# Reshaping an antibody against a serine-type endopeptidase inhibitor

Target, a serine-type endopeptidase inhibitor from fabids: MSSILLGINPSTAKICPQYCTDQAGYMTCPSSGNTQLSPSCNCCLAPAGCTLYRADGTSICTGT

Starting antibody Fv: VH: QVQLVQSGAEVKKPGASVKVSCKASGYTSTNDDINWVRQAPRQGLEWMGMIRPYDGTTRYAQKFKDRVTMTRDTSTSTVYMELSSLRSEDTAVYYCARLDTGDDIPRLAYWGQGTLVTVSS VL: DIVMTQTPLSLSVTPGQPASISCRSSESLLESNGRNHLYWYLHKPGQPPQLLIYLASNRESGVPDRFSGSGSGTDFTLKISRVEAEDVGVYYCMQIIQTPYTFGGGTKVEIK

Computed backbone of the complex, before any changes:
């Protein structure tokens, strides 16, 4: 609810915890192909379709 | 086997400051947040704040915001909590605890042994 | 701040009997990915708090299976199916969805 009042698009607004996992090394999204992006702090914060990876290339999760 | 080892008990007078250390041993924690929680006699657990050792980010509970400072020394895997302007109500056991975030599963599972701080005239 | 309300304040339990502790939060603890950021601890004098249940319903490693957690959103329960002597202490719920992180007021469990 609060995120909508700050002008955040409802489709991008999530209720997510505030921690950062130090295992997240990079992220890829469908729109970036194989380009490695700065990772979201945790899986909940990852945009839909984007995958968080550890530095060794193993996946952690894909955002929904 | 992760261990968090805290500095020893302290006796302080009102108006003084105390600085409690929390050192990770047996396992080097790199980026997980270190949280500080206290318990005064006959009271519940009370969260004071956290520090993220990787980048130094801190967040403090409003009650302590003007009196608490959390710092880190990454070379020794040690964080510090300093509480100033001590009052008798600050008499408590102070714990550090690490928020493990492995596999994106947050668990505040690793706690230090506790540090008793007694504030008395 | 998210207020955590535990009931009852204390329980006196005959050994081998069940116990149930309620925790209610003033705001939802449910993240958009469907996980509830509610945690249960046992705190015994002279020891640090011990994590029992993480993410509302998952037992921490080494915690006996007589402990179980349930609930979602704002209403959570810890159950001990058969209370034993080593279960005596003060139980706390805690939320870790947003800072400041907050605890319930505690529930003291005693053997009668």
């Amino acid at each position: 609810m609060s995120s909508i009042l700050l002008g955040i698009n409802p489709s991008t607004a999530k209720i997510c915890p505030q921690y950062c996992t130090d295992q997240a090394g990079y992220m890829t999204c469908p729109s970036s192909g194989n380009t490695q992006l700065s990772p979201s702090c945790n899986c909940c914060l990852a945009p839909a379709g984007c995958t968080l990876y550890r530095a060794d290339g193993t996946s952690i999760c894909t955002g929904t | 086997q992760v261990q968090l080892v805290q500095s020893g008990a302290e006796v302080k007078k009102p108006g003084a400051s105390v600085k409690v250390s929390c050192k990770a041993s047996g396992y080097t924690s790199t980026n997980d947040d270190i949280n500080w929680v206290r318990q005064a006699p006959r009271q519940g657990l009370e969260w004071m704040g956290m520090i993220r050792p990787y980048d130094g980010t801190t967040r403090y509970a409003q009650k302590f915001k003007d009196r608490v400072t959390m710092t880190r020394d990454t070379s020794t895997s040690t964080v510090y909590m300093e509480l100033s302007s001590l009052r008798s109500e600050d008499t408590a056991v102070y714990y550090c605890a690490r928020l493990d975030t492995g596999d994106d599963i947050p668990r505040l599972a690793y706690w230090g042994q506790g540090t008793l701080v007694t504030v008395s005239s | 701040d998210i207020v955590m309300t535990q009931t009852p304040l204390s329980l006196s339990v005959t050994p081998g009997q069940p116990a149930s502790i309620s925790c209610r939060s003033s705001e939802s603890l449910l993240e958009s990915n469907g996980r509830n950021h509610l945690y249960w601890y046992l705190h015994k004098p002279g020891q640090p708090p011990q994590l029992l249940i993480y993410l509302a319903s998952n037992r921490e490693s080494g915690v006996p299976d007589r402990f179980s957690g349930s609930g979602s959103g704002t209403d959570f329960t810890l159950k001990i199916s058969r209370v034993e002597a080593e279960d005596v202490g003060v139980y706390y719920c805690m939320q870790i969805i947003q800072t400041p992180y907050t605890f319930g007021g505690g529930t003291k469990v005693e053997i009668k």

Antibody residues are marked HC (heavy chain) or LC (light chain), and unmarked residues belong to the target. Numbering is sequential along each chain.

The site centers on the target loop from K14 to A24, together with C41 to C44, R54 and I60 to T64. CDR-L1 meets the K14 to P17 stretch, while CDR-H3 gathers around Y19.

All structures and outcomes here come from computation, and none rests on measured binding. Each mutant is built on and compared with the reference, the best design so far.

## Mutant 1

Q: HC R52 rests against C20, HC D104 hydrogen-bonds to Y19 and the C43 backbone, and LC E31 contacts P17 and C44. What does HC R52Y/HC D104F/LC E31Y do?

A: Predicted affinity is far lower, and the antibody cannot be placed reliably. Phenylalanine cannot make aspartate's side-chain hydrogen bonds, and the new rings may crowd the site, but no substitution can be blamed alone.

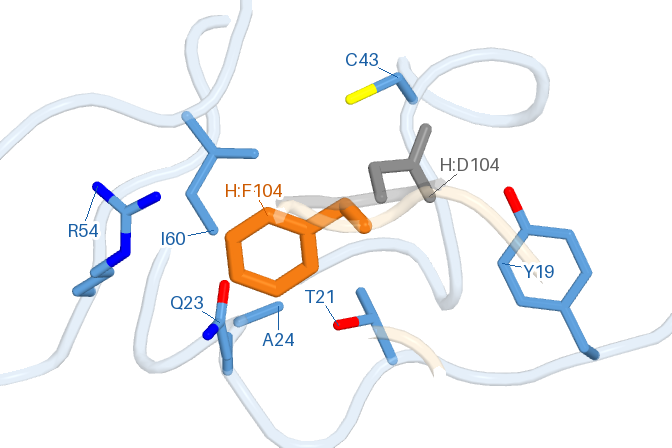
HC D104F is overlaid on the reference pose, with the old side chain gray, the new one orange and target residues, including Y19 and C43, blue. Only one of the repeated predictions is pictured each time, with dashes for its possible hydrogen bonds; some don't hold up in repeat predictions, and the text doesn't count them.

## Mutant 2

Q: LC L30, in CDR-L1, only grazes I15. What follows from LC L30H?

A: Predicted affinity is essentially unchanged, and the reference stays. Histidine is just as marginal to I15, suggesting that this side chain contributes little.

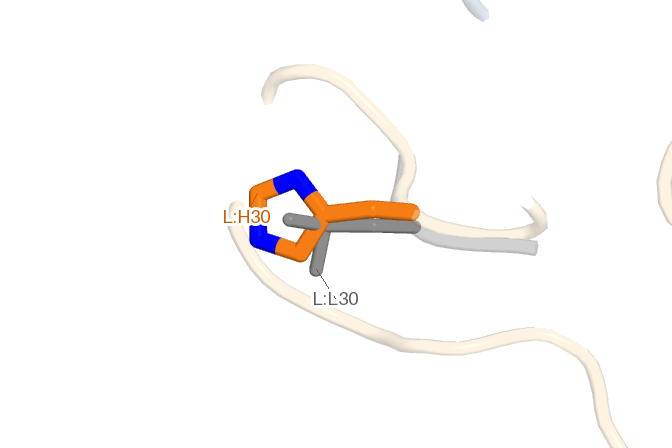
LC L30H is shown with no target residue near enough to draw.

## Mutant 3

Q: HC R52 contacts C20, LC H37 lies against P17, and LC I97, in CDR-L3, skims I15 through Q18. How does HC R52T/LC H37W/LC I97H fare?

A: It is expected to be a much weaker binder. No dependable bound arrangement emerges, so contacts cannot identify the cause. Lost reach toward C20 and crowding near P17 are both possible.

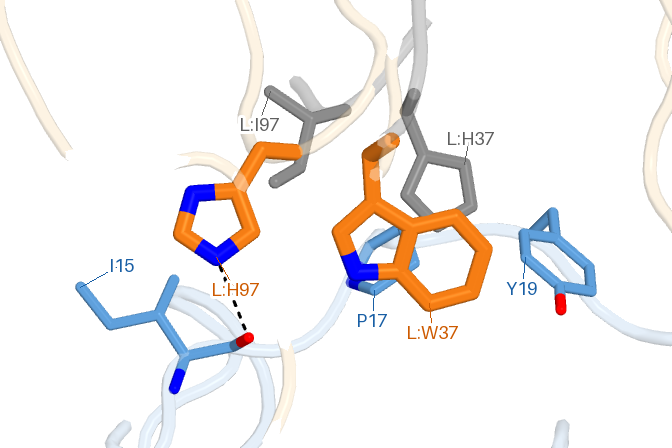
LC H37W/LC I97H appears beside I15, P17 and Y19.

## Mutant 4

Q: HC T101, in CDR-H3, touches Y19 and T21 and hydrogen-bonds to T21 through its backbone. What is the effect of HC T101A?

A: The modelled interface improves, and this mutant becomes the reference. Alanine keeps the same contacts, including the backbone bond. They do not explain the gain, though a smaller side chain with no hydroxyl to bury may fit more easily.

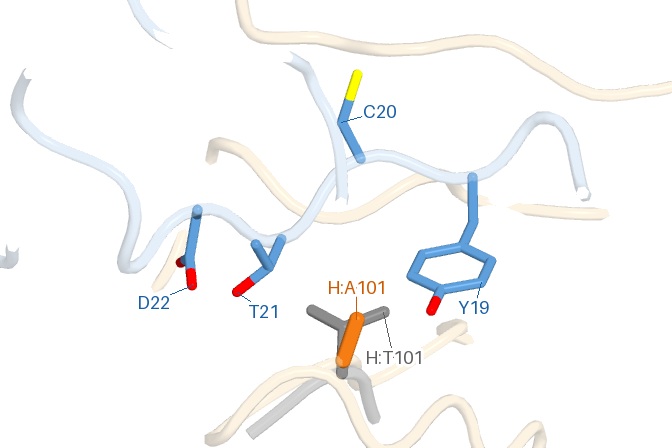
HC T101A is shown with Y19, C20, T21 and D22.

## Mutant 5

Q: LC H37, in CDR-L1, sits against P17. What happens with LC H37F?

A: The modelled interaction holds about level, so histidine stays. Phenylalanine touches Y19 as well as P17, but the added contact brings no evident benefit. Either ring seems adequate against the proline.

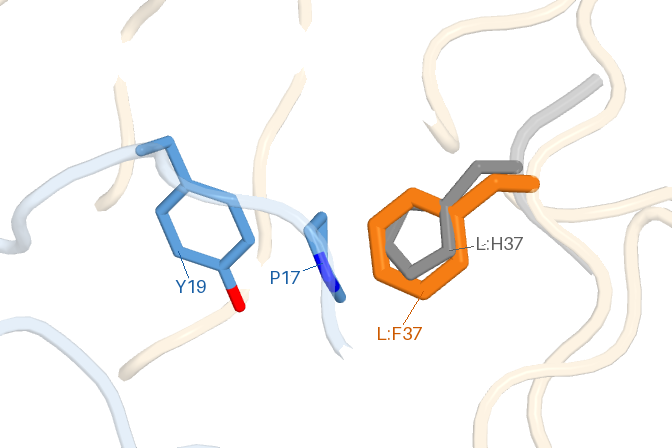
LC H37F is drawn next to P17 and Y19.

## Mutant 6

Q: HC G102, in CDR-H3, makes only glancing contact with T21 and Q23. How does HC G102S compare?

A: It gives a predicted gain and joins HC T101A in the reference. Serine's contacts are equally faint and offer no explanation. Replacing a flexible glycine may help hold the loop in its bound shape.

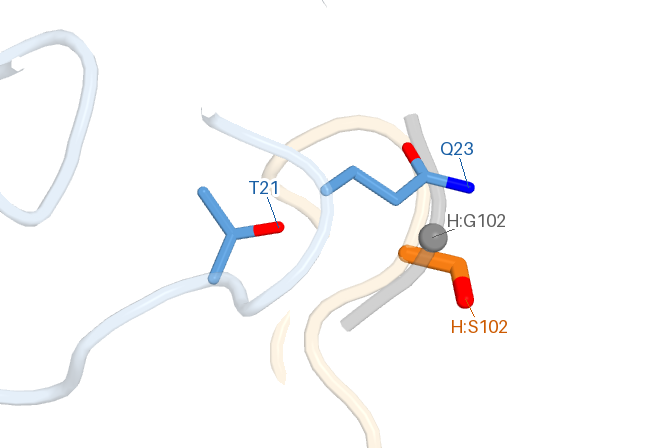
HC G102S appears with T21 and Q23.

## Mutant 7

Q: LC N33, in CDR-L1, leans on C44. What does LC N33R do?

A: Predicted affinity is lower, and the reference is unchanged. Arginine reaches both C43 and C44, but in these surroundings the cost of confining a long, charged side chain may outweigh the extra contact.

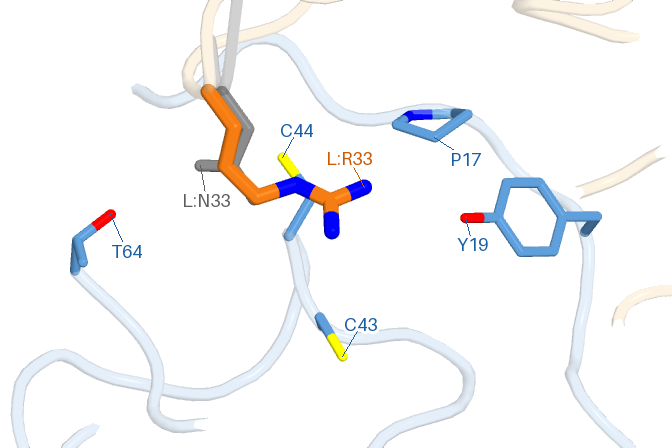
LC N33R is shown among P17, Y19, C43, C44 and T64.

## Mutant 8

Q: In the reference, HC R52 of CDR-H2 contacts C20 and hydrogen-bonds to the Q18 backbone. What comes of HC R52V?

A: The result is a large predicted loss. Valine makes no lasting contact with the target, probably because it lacks arginine's length and hydrogen-bond donors. Mutants 1 and 3 also remove this arginine, which may contribute to their outcomes.

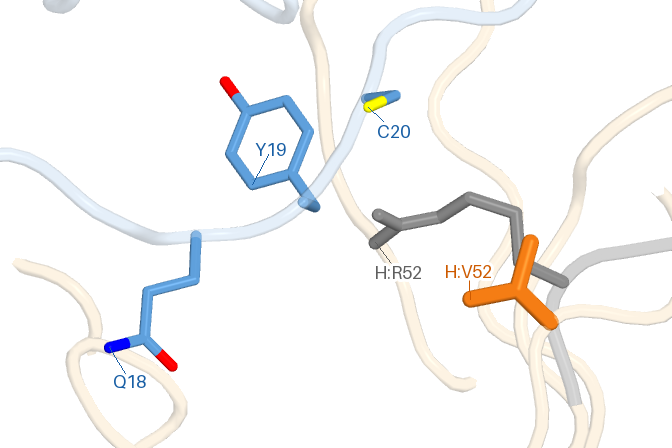
HC R52V is drawn with Q18, Y19 and C20.

## Mutant 9

Q: HC D104 bonds to Y19 and the C43 backbone, LC E31 touches P17 and C44, and LC N33 touches C44. How does HC D104K/LC E31D/LC N33D fare?

A: The modelled interface deteriorates sharply, leaving no trustworthy placement. Lysine reverses the charge at HC 104 and cannot accept hydrogen bonds as aspartate does. That is a plausible cause, although the LC substitutions may contribute.

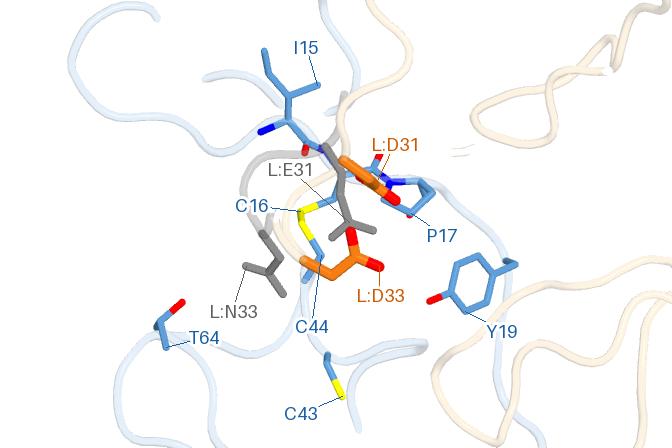
LC E31D/LC N33D is overlaid on the reference pose near P17, C44 and T64.

## Mutant 10

Q: LC S32, in CDR-L1, touches K14 and bonds to the I15 backbone through both its own backbone and its hydroxyl. What follows from LC S32L?

A: The modelled interaction gets weaker. Leucine keeps the K14 contact and the bond between backbones, and elsewhere HC N31 gains contact with D22. The missing hydroxyl bond is the likely cost.

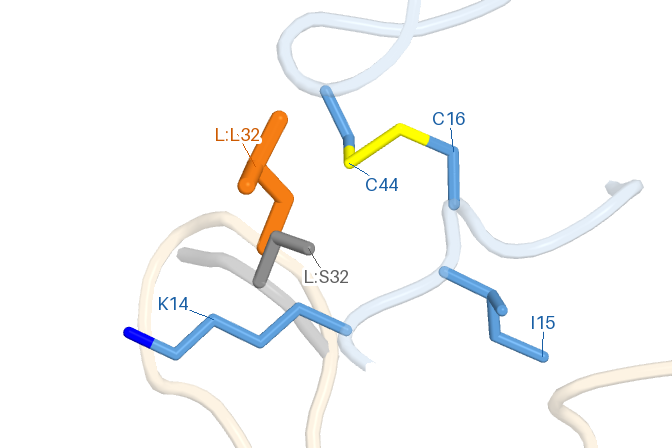
LC S32L appears beside K14, I15, C16 and C44.

## Mutant 11

Q: LC E31 lies against P17 and C44. What is the effect of LC E31F?

A: Predicted affinity is much lower. Phenylalanine contacts I15 and C16 instead, while LC S32 loses its backbone-to-backbone bond with I15 and LC R35 its bond to Y19. The bulky ring seems to unseat neighboring parts of CDR-L1.

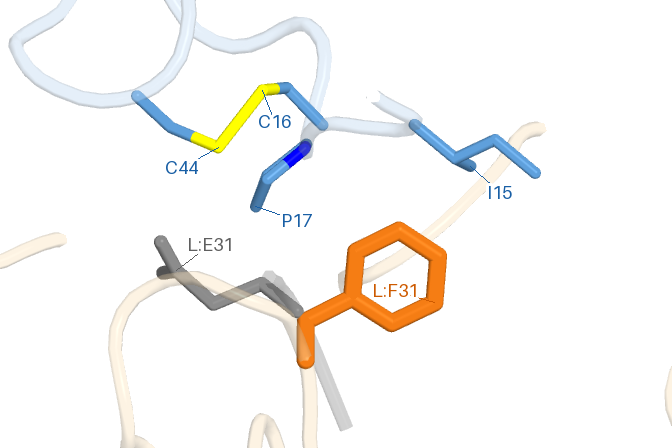
LC E31F is shown with I15, C16, P17 and C44.

## Mutant 12

Q: HC Y54, in CDR-H2, brushes C20 and C41, HC D104 bonds to Y19 and C43, and LC I97 now rests on P17. What does HC Y54W/HC D104E/LC I97N do?

A: A large predicted loss follows, with the binding geometry uncertain. Glutamate preserves the charge at HC 104, so length may matter there too, but the accompanying substitutions prevent a firm conclusion.

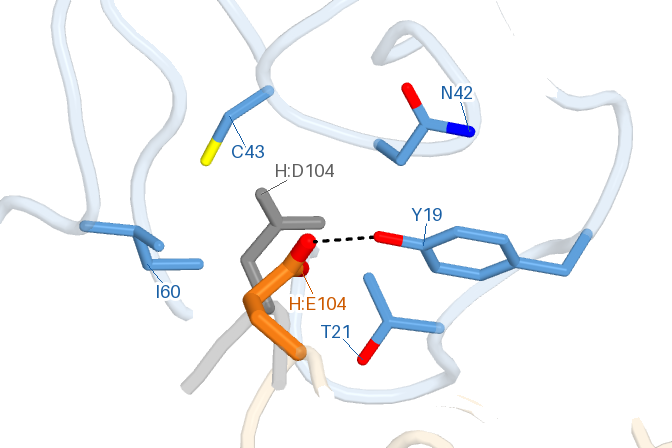
HC D104E is drawn among Y19, T21, N42, C43 and I60.

## Mutant 13

Q: HC D104 engages Y19 and C43, LC E31 meets P17 and C44, and LC I97 also meets P17. How does HC D104S/LC E31D/LC I97T compare?

A: This mutant is expected to be a far weaker binder, and it yields no reliable complex. Serine may be too short to reproduce aspartate's bonds. Every mutant lacking HC D104 fares very poorly, though none changes it alone.

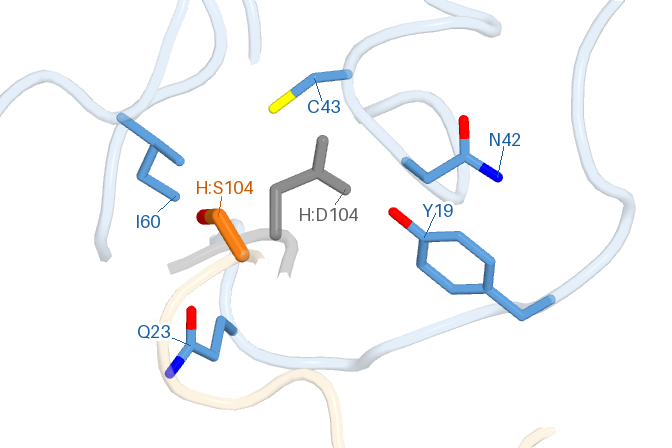
HC D104S appears with Y19, Q23, N42, C43 and I60.

## Mutant 14

Q: LC S32 contacts K14 and hydrogen-bonds to the I15 backbone. What happens with LC S32E?

A: Predicted affinity is lower. Glutamate touches K14 without forming a salt bridge. As with leucine, the bond between backbones survives and HC N31 meets D22, but the side-chain bond disappears. Both results point to serine's hydroxyl.

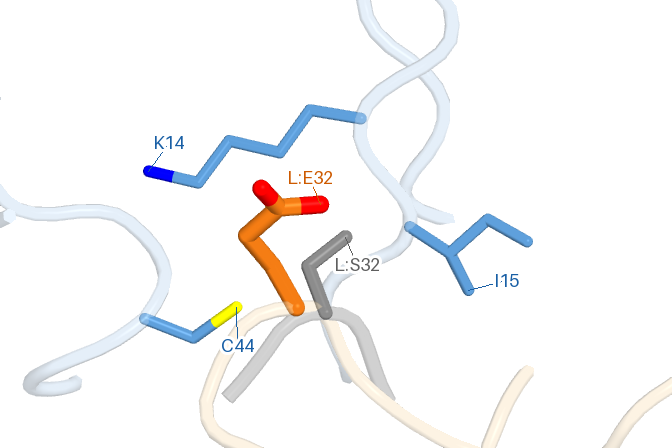
LC S32E is shown beside K14, I15 and C44.

## Mutant 15

Q: HC Y54 skims C20 and C41, LC E31 contacts P17 and C44, and LC N33 contacts C44. What comes of HC Y54K/LC E31D/LC N33R?

A: The modelled interaction gets stronger, and all three substitutions enter the reference. HC K54 lightly touches D22 and A24, LC D31 keeps P17 and C44, and LC R33 contacts C43 and C44 while bonding to the T62 backbone. HC D104 loses its backbone bond to Y19.

Lysine may ease the repulsion between HC D32 and the target's D22, and the shorter acid at LC 31 may let arginine settle differently. LC N33R alone gives a predicted loss, so context appears to matter, and no single substitution can take the credit.

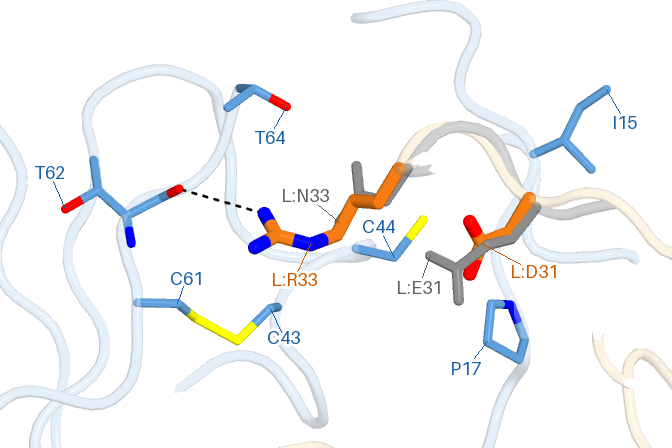
LC E31D/LC N33R is drawn with target residues including P17, C43, C44 and T62.

## Mutant 16

Q: HC D103, in CDR-H3, forms a salt bridge with R54 and bonds to Q23 through its backbone. What does HC D103W do?

A: The modelled interface deteriorates, so aspartate stays. Tryptophan keeps the backbone bond and lies against R54 and T58, but this apparently does not replace the charge pairing.

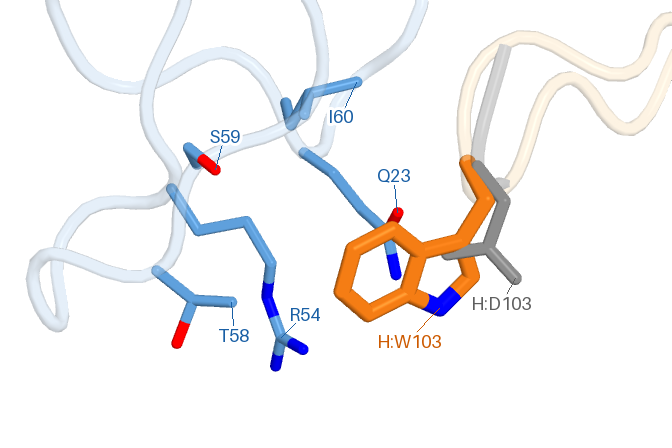
HC D103W appears among Q23, R54, T58, S59 and I60.

## The resulting design

The best design is mutant 15, which carries HC Y54K/HC T101A/HC G102S/LC E31D/LC N33R. Its predicted affinity is far higher than that of the start, and its interface is modelled with confidence.

Final sequence: VH: QVQLVQSGAEVKKPGASVKVSCKASGYTSTNDDINWVRQAPRQGLEWMGMIRPKDGTTRYAQKFKDRVTMTRDTSTSTVYMELSSLRSEDTAVYYCARLDASDDIPRLAYWGQGTLVTVSS VL: DIVMTQTPLSLSVTPGQPASISCRSSESLLDSRGRNHLYWYLHKPGQPPQLLIYLASNRESGVPDRFSGSGSGTDFTLKISRVEAEDVGVYYCMQIIQTPYTFGGGTKVEIK

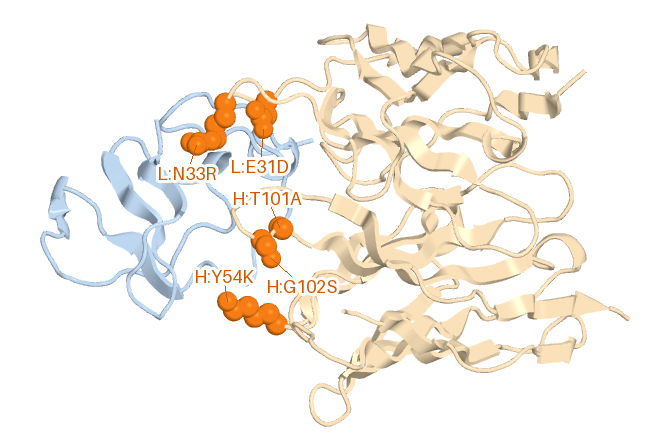
The whole final complex shows the target in pale blue, the antibody in pale orange and side chains that differ from the start as orange spheres.

## What this target wants from a binder

The predictions favor well-placed polar side chains, several of which bond to the target's backbone. Single substitutions support a long arginine at HC 52 for Q18 and C20, a small hydroxyl at LC 32 for I15, and an acid at HC 103 for R54. Aspartate at HC 104, spanning Y19 and C43, also looks central, though that evidence comes from combined substitutions.

In CDR-H3, alanine is favored at HC 101 and serine at HC 102. Lysine at HC 54, aspartate at LC 31 and arginine at LC 33 are favored as a set. LC 30 tolerates histidine, and LC 37 phenylalanine.

The predictions argue against an aromatic ring at LC 31, a short side chain at HC 52, arginine introduced alone at LC 33, and trading a hydrogen bond or salt bridge for bulk.